# A nanobody interface on a Holdemanella LysR regulator

The target is a LysR family transcriptional regulator from Holdemanella, and the sequence used may be a single domain of it. The site is a largely helical surface bordered by strand and loop residues.

Target sequence: MNLTKYDVFFKVLETKTISQAAKELGYSQSAVSQTIKSLEEELEATLFIRQKSGVILSKDGHAYLPYLKSVQASLANLRTKKQEMKGLDQAILRIGTFTSISRHLLPSLMKEFIEMYNLNCIKVNIQILNNNY

Starting binder, a 119-residue nanobody (VHH): QVQLQESGGGLVQSGGSLRLSCAASRNYVISGVVGWYRQAPGNQRELVASIDLFDRTKYVDSVKGRFTISRDIAENTVYLQMNSLNPEDTAVYYCKGQLLDDDELDDYWGKGTQVTVSS

This is the structural model for those sequences.
């Protein structure tokens, strides 16, 4: 799915600058700024205040924040359903394991998992937990 | 004028519970990271728990599983629910928050609230 104005809003909130948000999203700064402006026009409110070192969330932005979070959560659920309907054939499975578990147990567990869900293509990243985490 | 005010401290028996509140005055909005800190006599002030705008939380290991930080945007208040208290939790608890006043974001400390846990 394409990035939405809500994805842009939350990236700006996280990075606290238009420039870093643009960099992380792969957009120009003007594209990010214009997207935020469009959202602000739709809500008839200023969401971000310019500061010396970037942006901060306005009082109106704080009032909208719970609702914007709800929209973003619903979009995340929609994206998850899209992946579910494509199956797990393009999923990335990240497994934290200890060395002895990965050597002796993980191959058979992965085989059963793949067979149980009829997965055609799975990328598996195994992270060895150094016994101290 | 006080920008952050803690409440809910007091004396409690070991194993008991308290709920601390940190309220921003009405001219301010809690806009960034809010943290609860504590300071026992003779010690440095230490971070206990924090929460950000994304509701991501952090806890010091000694309180993990016993303390819960939360926020209520409508009440402009951050809470610290403290369960299974023990005498080592005795301290003055301070709220530190990033507050928005019109167009300015700055850090503020509350005055502190005493928590005393008897054995």
């Amino acid at each position: 799915m394409n990035l939405t104005k809500y994805d842009v809003f939350f990236k700006v909130l996280e990075t606290k600058t238009i420039s870093q948000a643009a960099k992380e999203l792969g957009y120009s700064q003007s594209a990010v700024s214009q997207t935020i402006k469009s959202l602000e026009e739709e809500l008839e409110a200023t969401l971000f205040i310019r500061q010396k070192s970037g942006v901060i969330l306005s009082k109106d932005g704080h009032a909208y924040l719970p609702y914007l979070k709800s929209v973003q959560a619903s979009l995340a659920n929609l994206r998850t359903k899209k992946q579910e309907m494509k199956g797990l054939d393009q999923a990335i499975l990240r497994i934290g394991t200890f060395t002895s578990i990965s050597r002796h147990l993980l191959p058979s567990l992965m085989k059963e998992f793949i067979e149980m869900y009829n997965l055609n293509c799975i990328k598996v990243n195994i992270q060895i937990l150094n016994n101290n985490y | 004028q006080v920008q952050l005010q803690e409440s809910g401290g007091g004396l409690v028996q070991s194993g008991g519970s308290l709920r601390l509140s940190c309220a921003a005055s009405r001219n301010y909005v809690i806009s960034g990271v809010v943290g609860w800190y504590r300071q026992a006599p003779g010690n440095q002030r230490e971070l206990v728990a924090s929460i950000d705008l994304f509701d991501r939380t952090k806890y010091v290991d000694s309180v993990k599983g016993r303390f819960t930080i939360s926020r209520d945007i409508a009440e402009n208040t951050v809470y610290l629910q403290m369960n299974s208290l023990n005498p080592e939790d005795t301290a003055v608890y301070y709220c530190k928050g990033q507050l928005l006043d019109d167009d300015e974001l700055d850090d503020y400390w509350g005055k502190g609230t005493q928590v005393t846990v008897s054995s």

All structures and binding effects described here are computed, and none is measured. Residues are numbered sequentially along each chain, not by an antibody scheme. Each round edits the parent sequence, meaning the best design so far, and is compared with it.

## CDR1 and the helical face

At the start, the binder's CDR1 lies against target K59 and H62, while CDR2 reaches from target L13 and E14 to L65 and K69. CDR3 runs beside target I49 and I56, and framework residue I73 rests on target P66.

Round 1 makes V29I/S31T/F54L, in CDR1 and CDR2, and the prediction flags a large affinity gain. Binder I29 keeps the valine's contacts with target K59 and H62, and T31 keeps the serine's hydrogen bond and packing with H62. Binder L54 touches target L13 and E14, as the phenylalanine does, and also reaches F10. Its neighbour L53 trades target H62 for L13 and L57, while binder N27 and L100 lose contact with target K59. A smaller, flexible leucine may let CDR2 settle into the hydrophobic patch, although no edit is tested alone. This variant becomes the parent sequence.

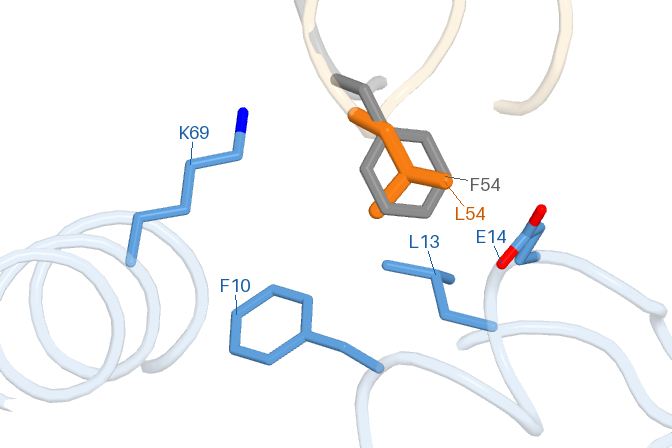
F54L beside target F10, L13, E14 and K69, with the old side chain in gray, the new one in orange and target residues in blue. In every panel, a dashed line is a polar contact in that particular model; only those that persist from model to model count as bonds in the text.

Round 2 enters I29T/T31S, both in CDR1, as a predicted regression from the parent sequence. Binder T29 still meets target H62 but no longer K59, whereas S31 preserves the threonine's interactions with H62. The shorter, more polar side chain at 29 plausibly covers the lysine's aliphatic stem less well. Neither edit is kept.

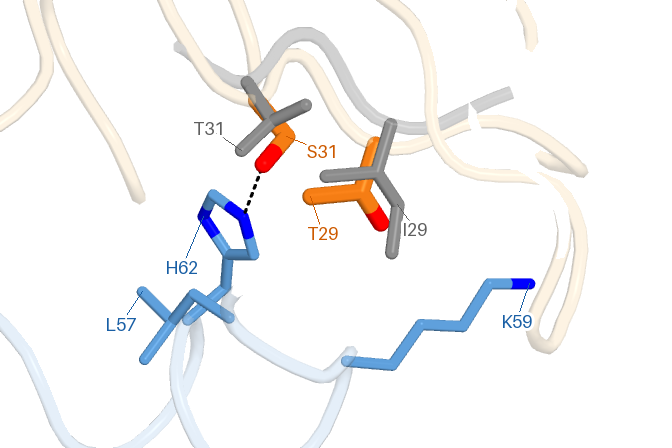
I29T/T31S beside target L57, K59 and H62.

## The strand edge and adjoining helices

In round 3, with L100Y/D103S in CDR3, predicted binding weakens. Binder Y100 lies against target I49 and I56 instead of the leucine's partner, S58. Binder D103 touches target I49 and makes a backbone hydrogen bond to Q51, but S103 has no lasting contact. The tyrosine's new packing apparently fails to offset these losses, and the parent sequence stands.

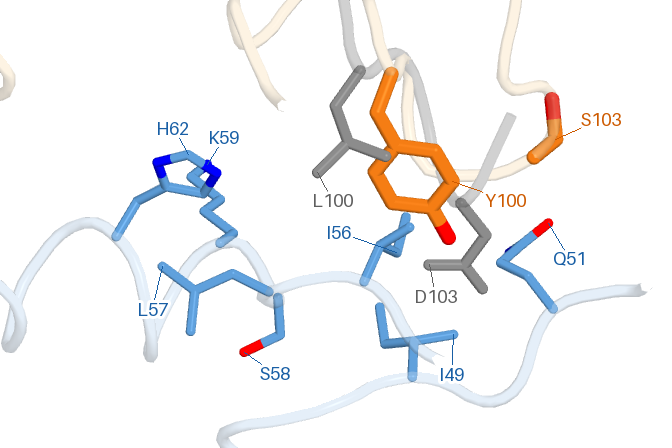
L100Y/D103S with target residues including I49, Q51, I56 and S58.

Round 4 combines I30V/T31F/R56P across CDR1 and CDR2, in summary a large predicted setback. In the parent sequence, binder I30 only grazes target H62, T31 hydrogen-bonds to it, and R56 lies against target E14 in a salt bridge. The variant has no reliable pose, so its contacts are unknown. Phenylalanine cannot supply the hydroxyl, and proline removes the charge while constraining the backbone; either could be responsible. The edits are discarded.

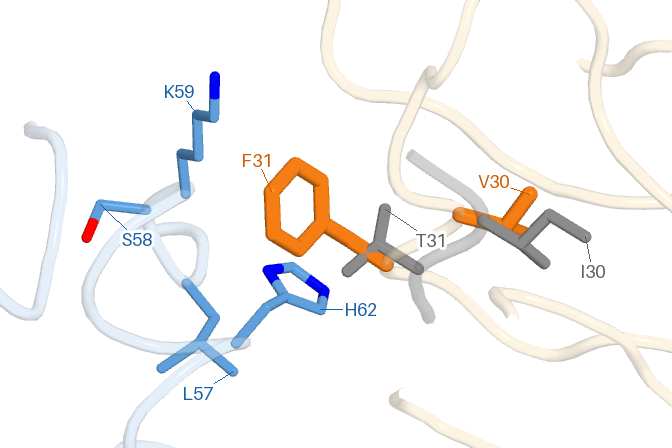
I30V/T31F overlaid on the parent pose, near target L57, S58, K59 and H62.

Round 5 makes L53I/D103E/L105I, in CDR2 and CDR3, and is flagged for a large predicted affinity loss. Binder I53 retains target L13 and L65 and the backbone hydrogen bond to K69, but loses L57. Binder E103 still meets target I49 and Q51, and I105 still meets I56. The missing L57 contact suggests that side-chain shape matters at 53, though it may not explain so large an effect. The parent sequence is retained.

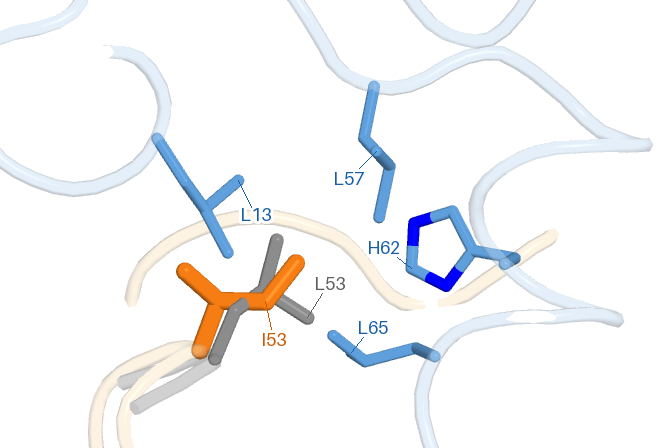
L53I among target L13, L57, H62 and L65.

The entry for round 6, T31S/Q98P in CDR1 and CDR3, is a predicted improvement on the parent sequence. Binder S31 keeps the hydrogen bond to target H62 without the threonine's packing, and neither Q98 nor P98 makes a persistent target contact. The contacts therefore do not explain the gain. Proline may stiffen the base of CDR3 in a useful shape, but its effect is not isolated. Both edits are carried forward.

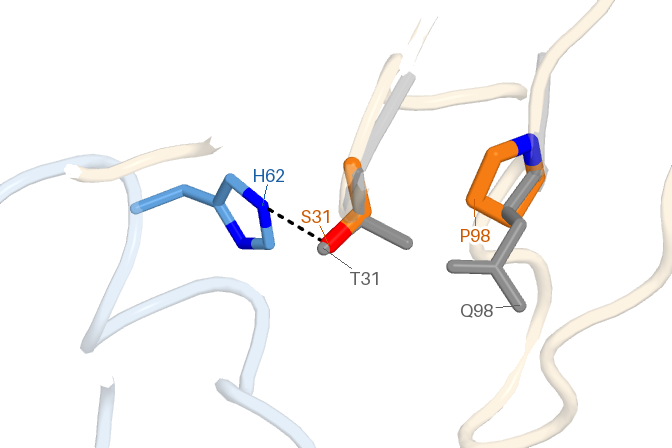
T31S/Q98P with target H62.

## CDR2 and the flanking loops

In round 7, with I30L/L54Y/L105Y, one edit in each CDR, modelled binding weakens sharply. Binder position 30 still only brushes target H62, and position 105 stays on I56. Binder Y54 keeps target F10 and E14 but loses L13, while L53 gains contact with target H62 and R56 adds a hydrogen bond to the E14 backbone. One reading, consistent with round 1, is that an aromatic ring at 54 fits the patch less well than leucine. The variant is dropped.

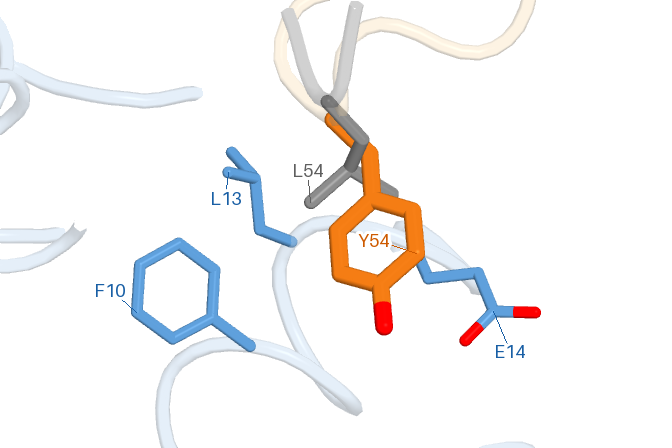
L54Y beside target F10, L13 and E14.

The summary for round 8, L53V/R56Y in CDR2, is a major computed setback. Binder L53 in the parent sequence spans target L13, L57 and L65, and R56 pairs with target E14. The variant cannot be placed with confidence. Valine has less reach and tyrosine has no positive charge, so both interactions may suffer. Neither edit is adopted.

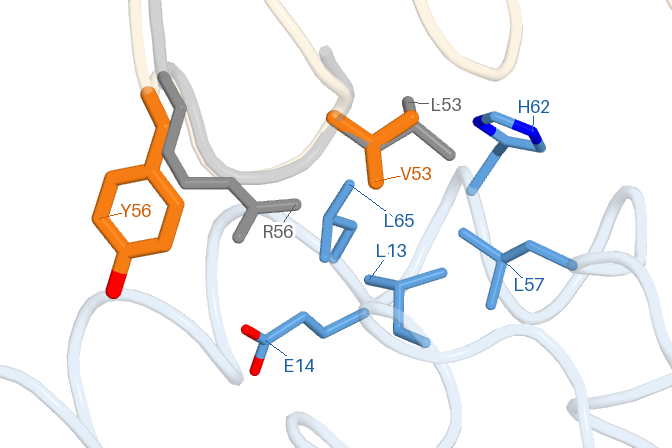
L53V/R56Y with target L13, E14, L57, H62 and L65.

Round 9 tests R56N/L100V, in CDR2 and CDR3, and the flag is a steep loss of predicted affinity. Binder N56 gives up the arginine's packing and salt bridge with target E14. Binder V100 leaves target S58 and only skims L57, K59 and H62. A new salt bridge between binder D102 and target K59 apparently does not compensate for the shortened side chains. The parent sequence is unchanged.

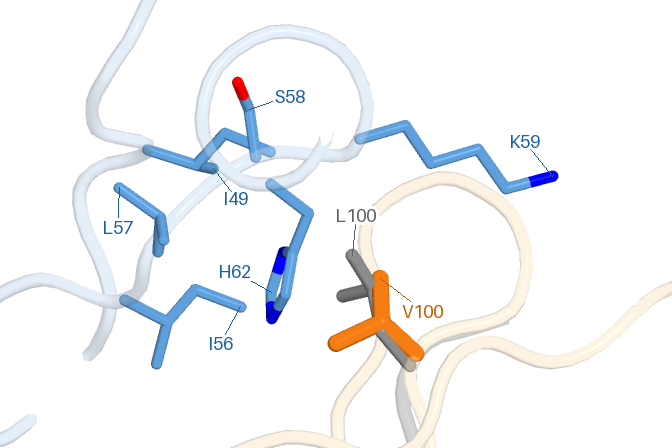
L100V near target residues including L57, S58, K59 and H62.

Round 10 enters L54Y/L100Y, in CDR2 and CDR3, as a large predicted regression. The leucines being replaced contact target F10, L13 and E14 from position 54 and target S58 from position 100. No dependable pose emerges for the tyrosines. Each also appears in an earlier unfavorable round, which suggests that bulky rings suit these positions poorly, without showing which matters more. Both leucines stay.

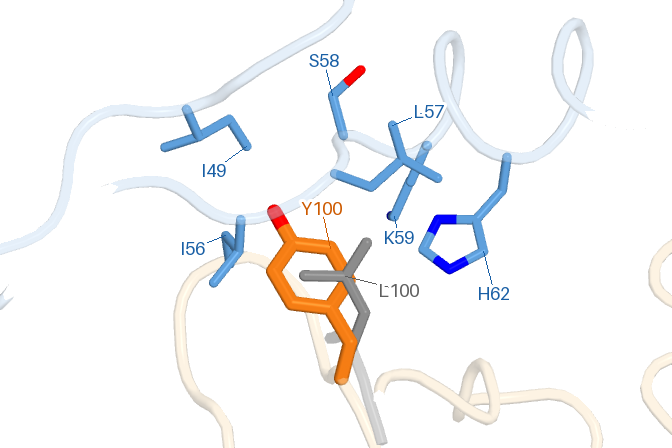
L100Y near target residues including I49, I56, S58 and K59.

In round 11, with I29F/L54A/D55S in CDR1 and CDR2, binding is expected to weaken greatly. In the parent sequence, binder I29 lies on target K59 and H62, L54 covers the patch around target L13, and D55 forms a salt bridge with target K69. The variant's placement is uncertain. Crowding at 29, lost hydrophobic surface at 54 and lost charge at 55 are all possible causes. The edits are set aside.

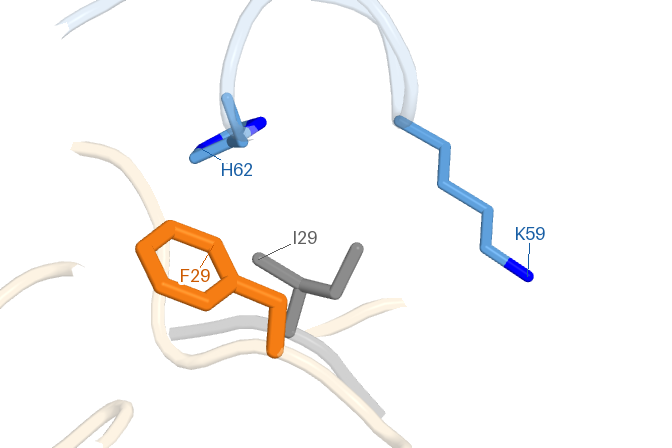
I29F overlaid on the parent pose, beside target K59 and H62.

Round 12, L53K/D103G in CDR2 and CDR3, amounts to a severe predicted setback. Before the edits, binder L53 sits among target L13, L57 and L65, and D103 touches target I49. Afterwards no trustworthy pose is found. Lysine would bring a charge into a nonpolar cluster, and glycine would remove a side chain and could loosen CDR3. The parent sequence remains.

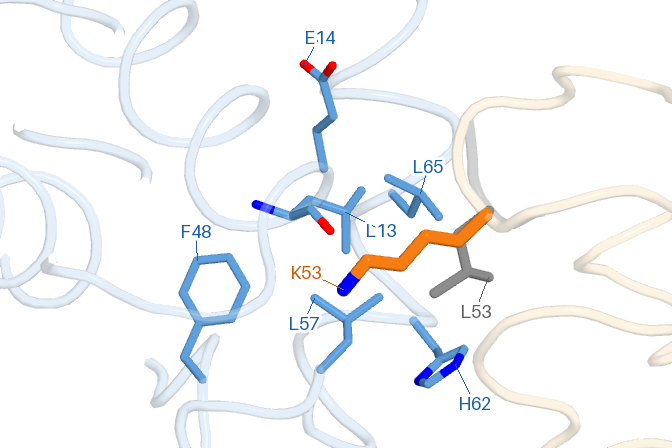
L53K overlaid on the parent pose, with target residues including L13, F48, L57 and L65.

## CDR3 and the wider contact surface

Round 13 makes D101K/E104K in CDR3, and the prediction flags an affinity gain. Neither position contacts the target steadily before or after, so direct contacts do not account for it. Binder R56 loses its packing against target E14 but keeps the salt bridge. The lysines interrupt an acidic run from binder D101 to E104, and might ease repulsion within the loop or alter longer-range electrostatics. Both join the parent sequence.

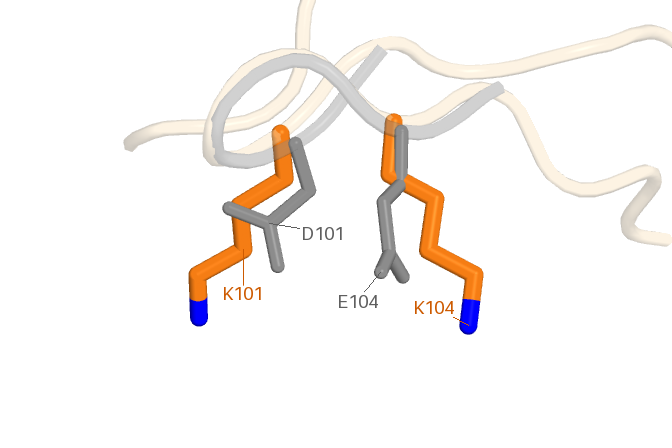
D101K/E104K, with no target residue close enough to be drawn.

The entry for round 14, D103I/L105V in CDR3, is a large computed regression from the parent sequence. Binder position 103 still touches target I49, and position 105 still touches I56. Elsewhere, packing against target H62 passes from binder S31 to L53. These small changes do not explain the size of the loss, although β-branched residues may disfavor the loop's conformation. The edits are not retained.

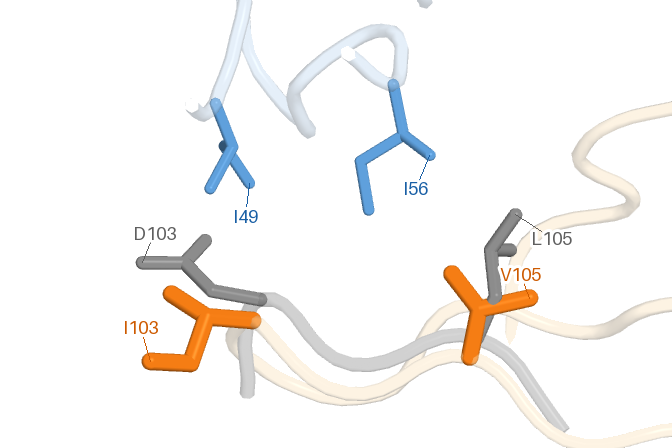
D103I/L105V beside target I49 and I56.

In round 15, with S31D/L54F/D103P across all three CDRs, predicted binding weakens substantially. The parent sequence uses these positions to hydrogen-bond to target H62, cover F10, L13 and E14, and touch I49, respectively. The variant has no well-defined pose. Restoring phenylalanine reverses part of round 1, but the new charge at 31 or the backbone restriction at 103 could equally contribute. The variant is discarded.

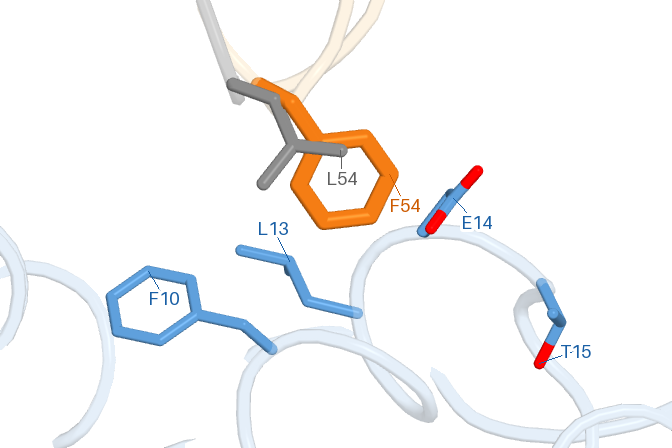
L54F overlaid on the parent pose, beside target F10, L13, E14 and T15.

## The complete interface

The best design is that of round 13, which carries V29I/F54L/Q98P/D101K/E104K relative to the start. It is predicted to bind far better than the starting nanobody, and its interface is modelled with confidence.

Final sequence: QVQLQESGGGLVQSGGSLRLSCAASRNYIISGVVGWYRQAPGNQRELVASIDLLDRTKYVDSVKGRFTISRDIAENTVYLQMNSLNPEDTAVYYCKGPLLKDDKLDDYWGKGTQVTVSS

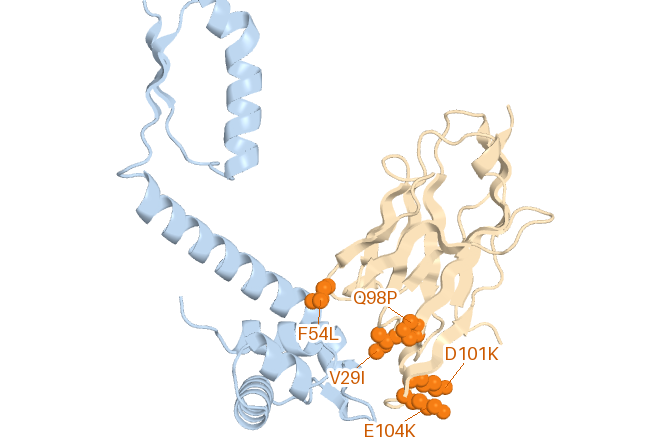
The whole final complex, with the target in pale blue, the binder in pale orange and side chains that differ from the start as orange spheres.

The predictions favor an aliphatic core in CDR2, with binder L53 against target L13, L57 and L65, and binder L54 against F10, L13 and E14. Complementary charges flank it, pairing binder D55 with target K69 and binder R56 with target E14. In CDR1 they favor isoleucine at 29, over target K59 and H62, and a small hydroxyl side chain at 31 to hydrogen-bond to H62. Binder I73 covers target L65 and P66, while CDR3 places L100 on target S58 and K59, D103 on I49 and L105 on I56. Away from direct contact, proline at 98 and lysines at 101 and 104 accompany predicted gains.

Because every round combines edits, preferences at single positions remain inferences. The predictions disfavor variants that put aromatic rings at binder positions 29, 31, 54, 100 or 105, that shorten, β-branch or charge L53, or that replace D55, R56 or D103. Even conservative exchanges can be costly, so the contacting leucines are best preserved in shape as well as in hydrophobicity.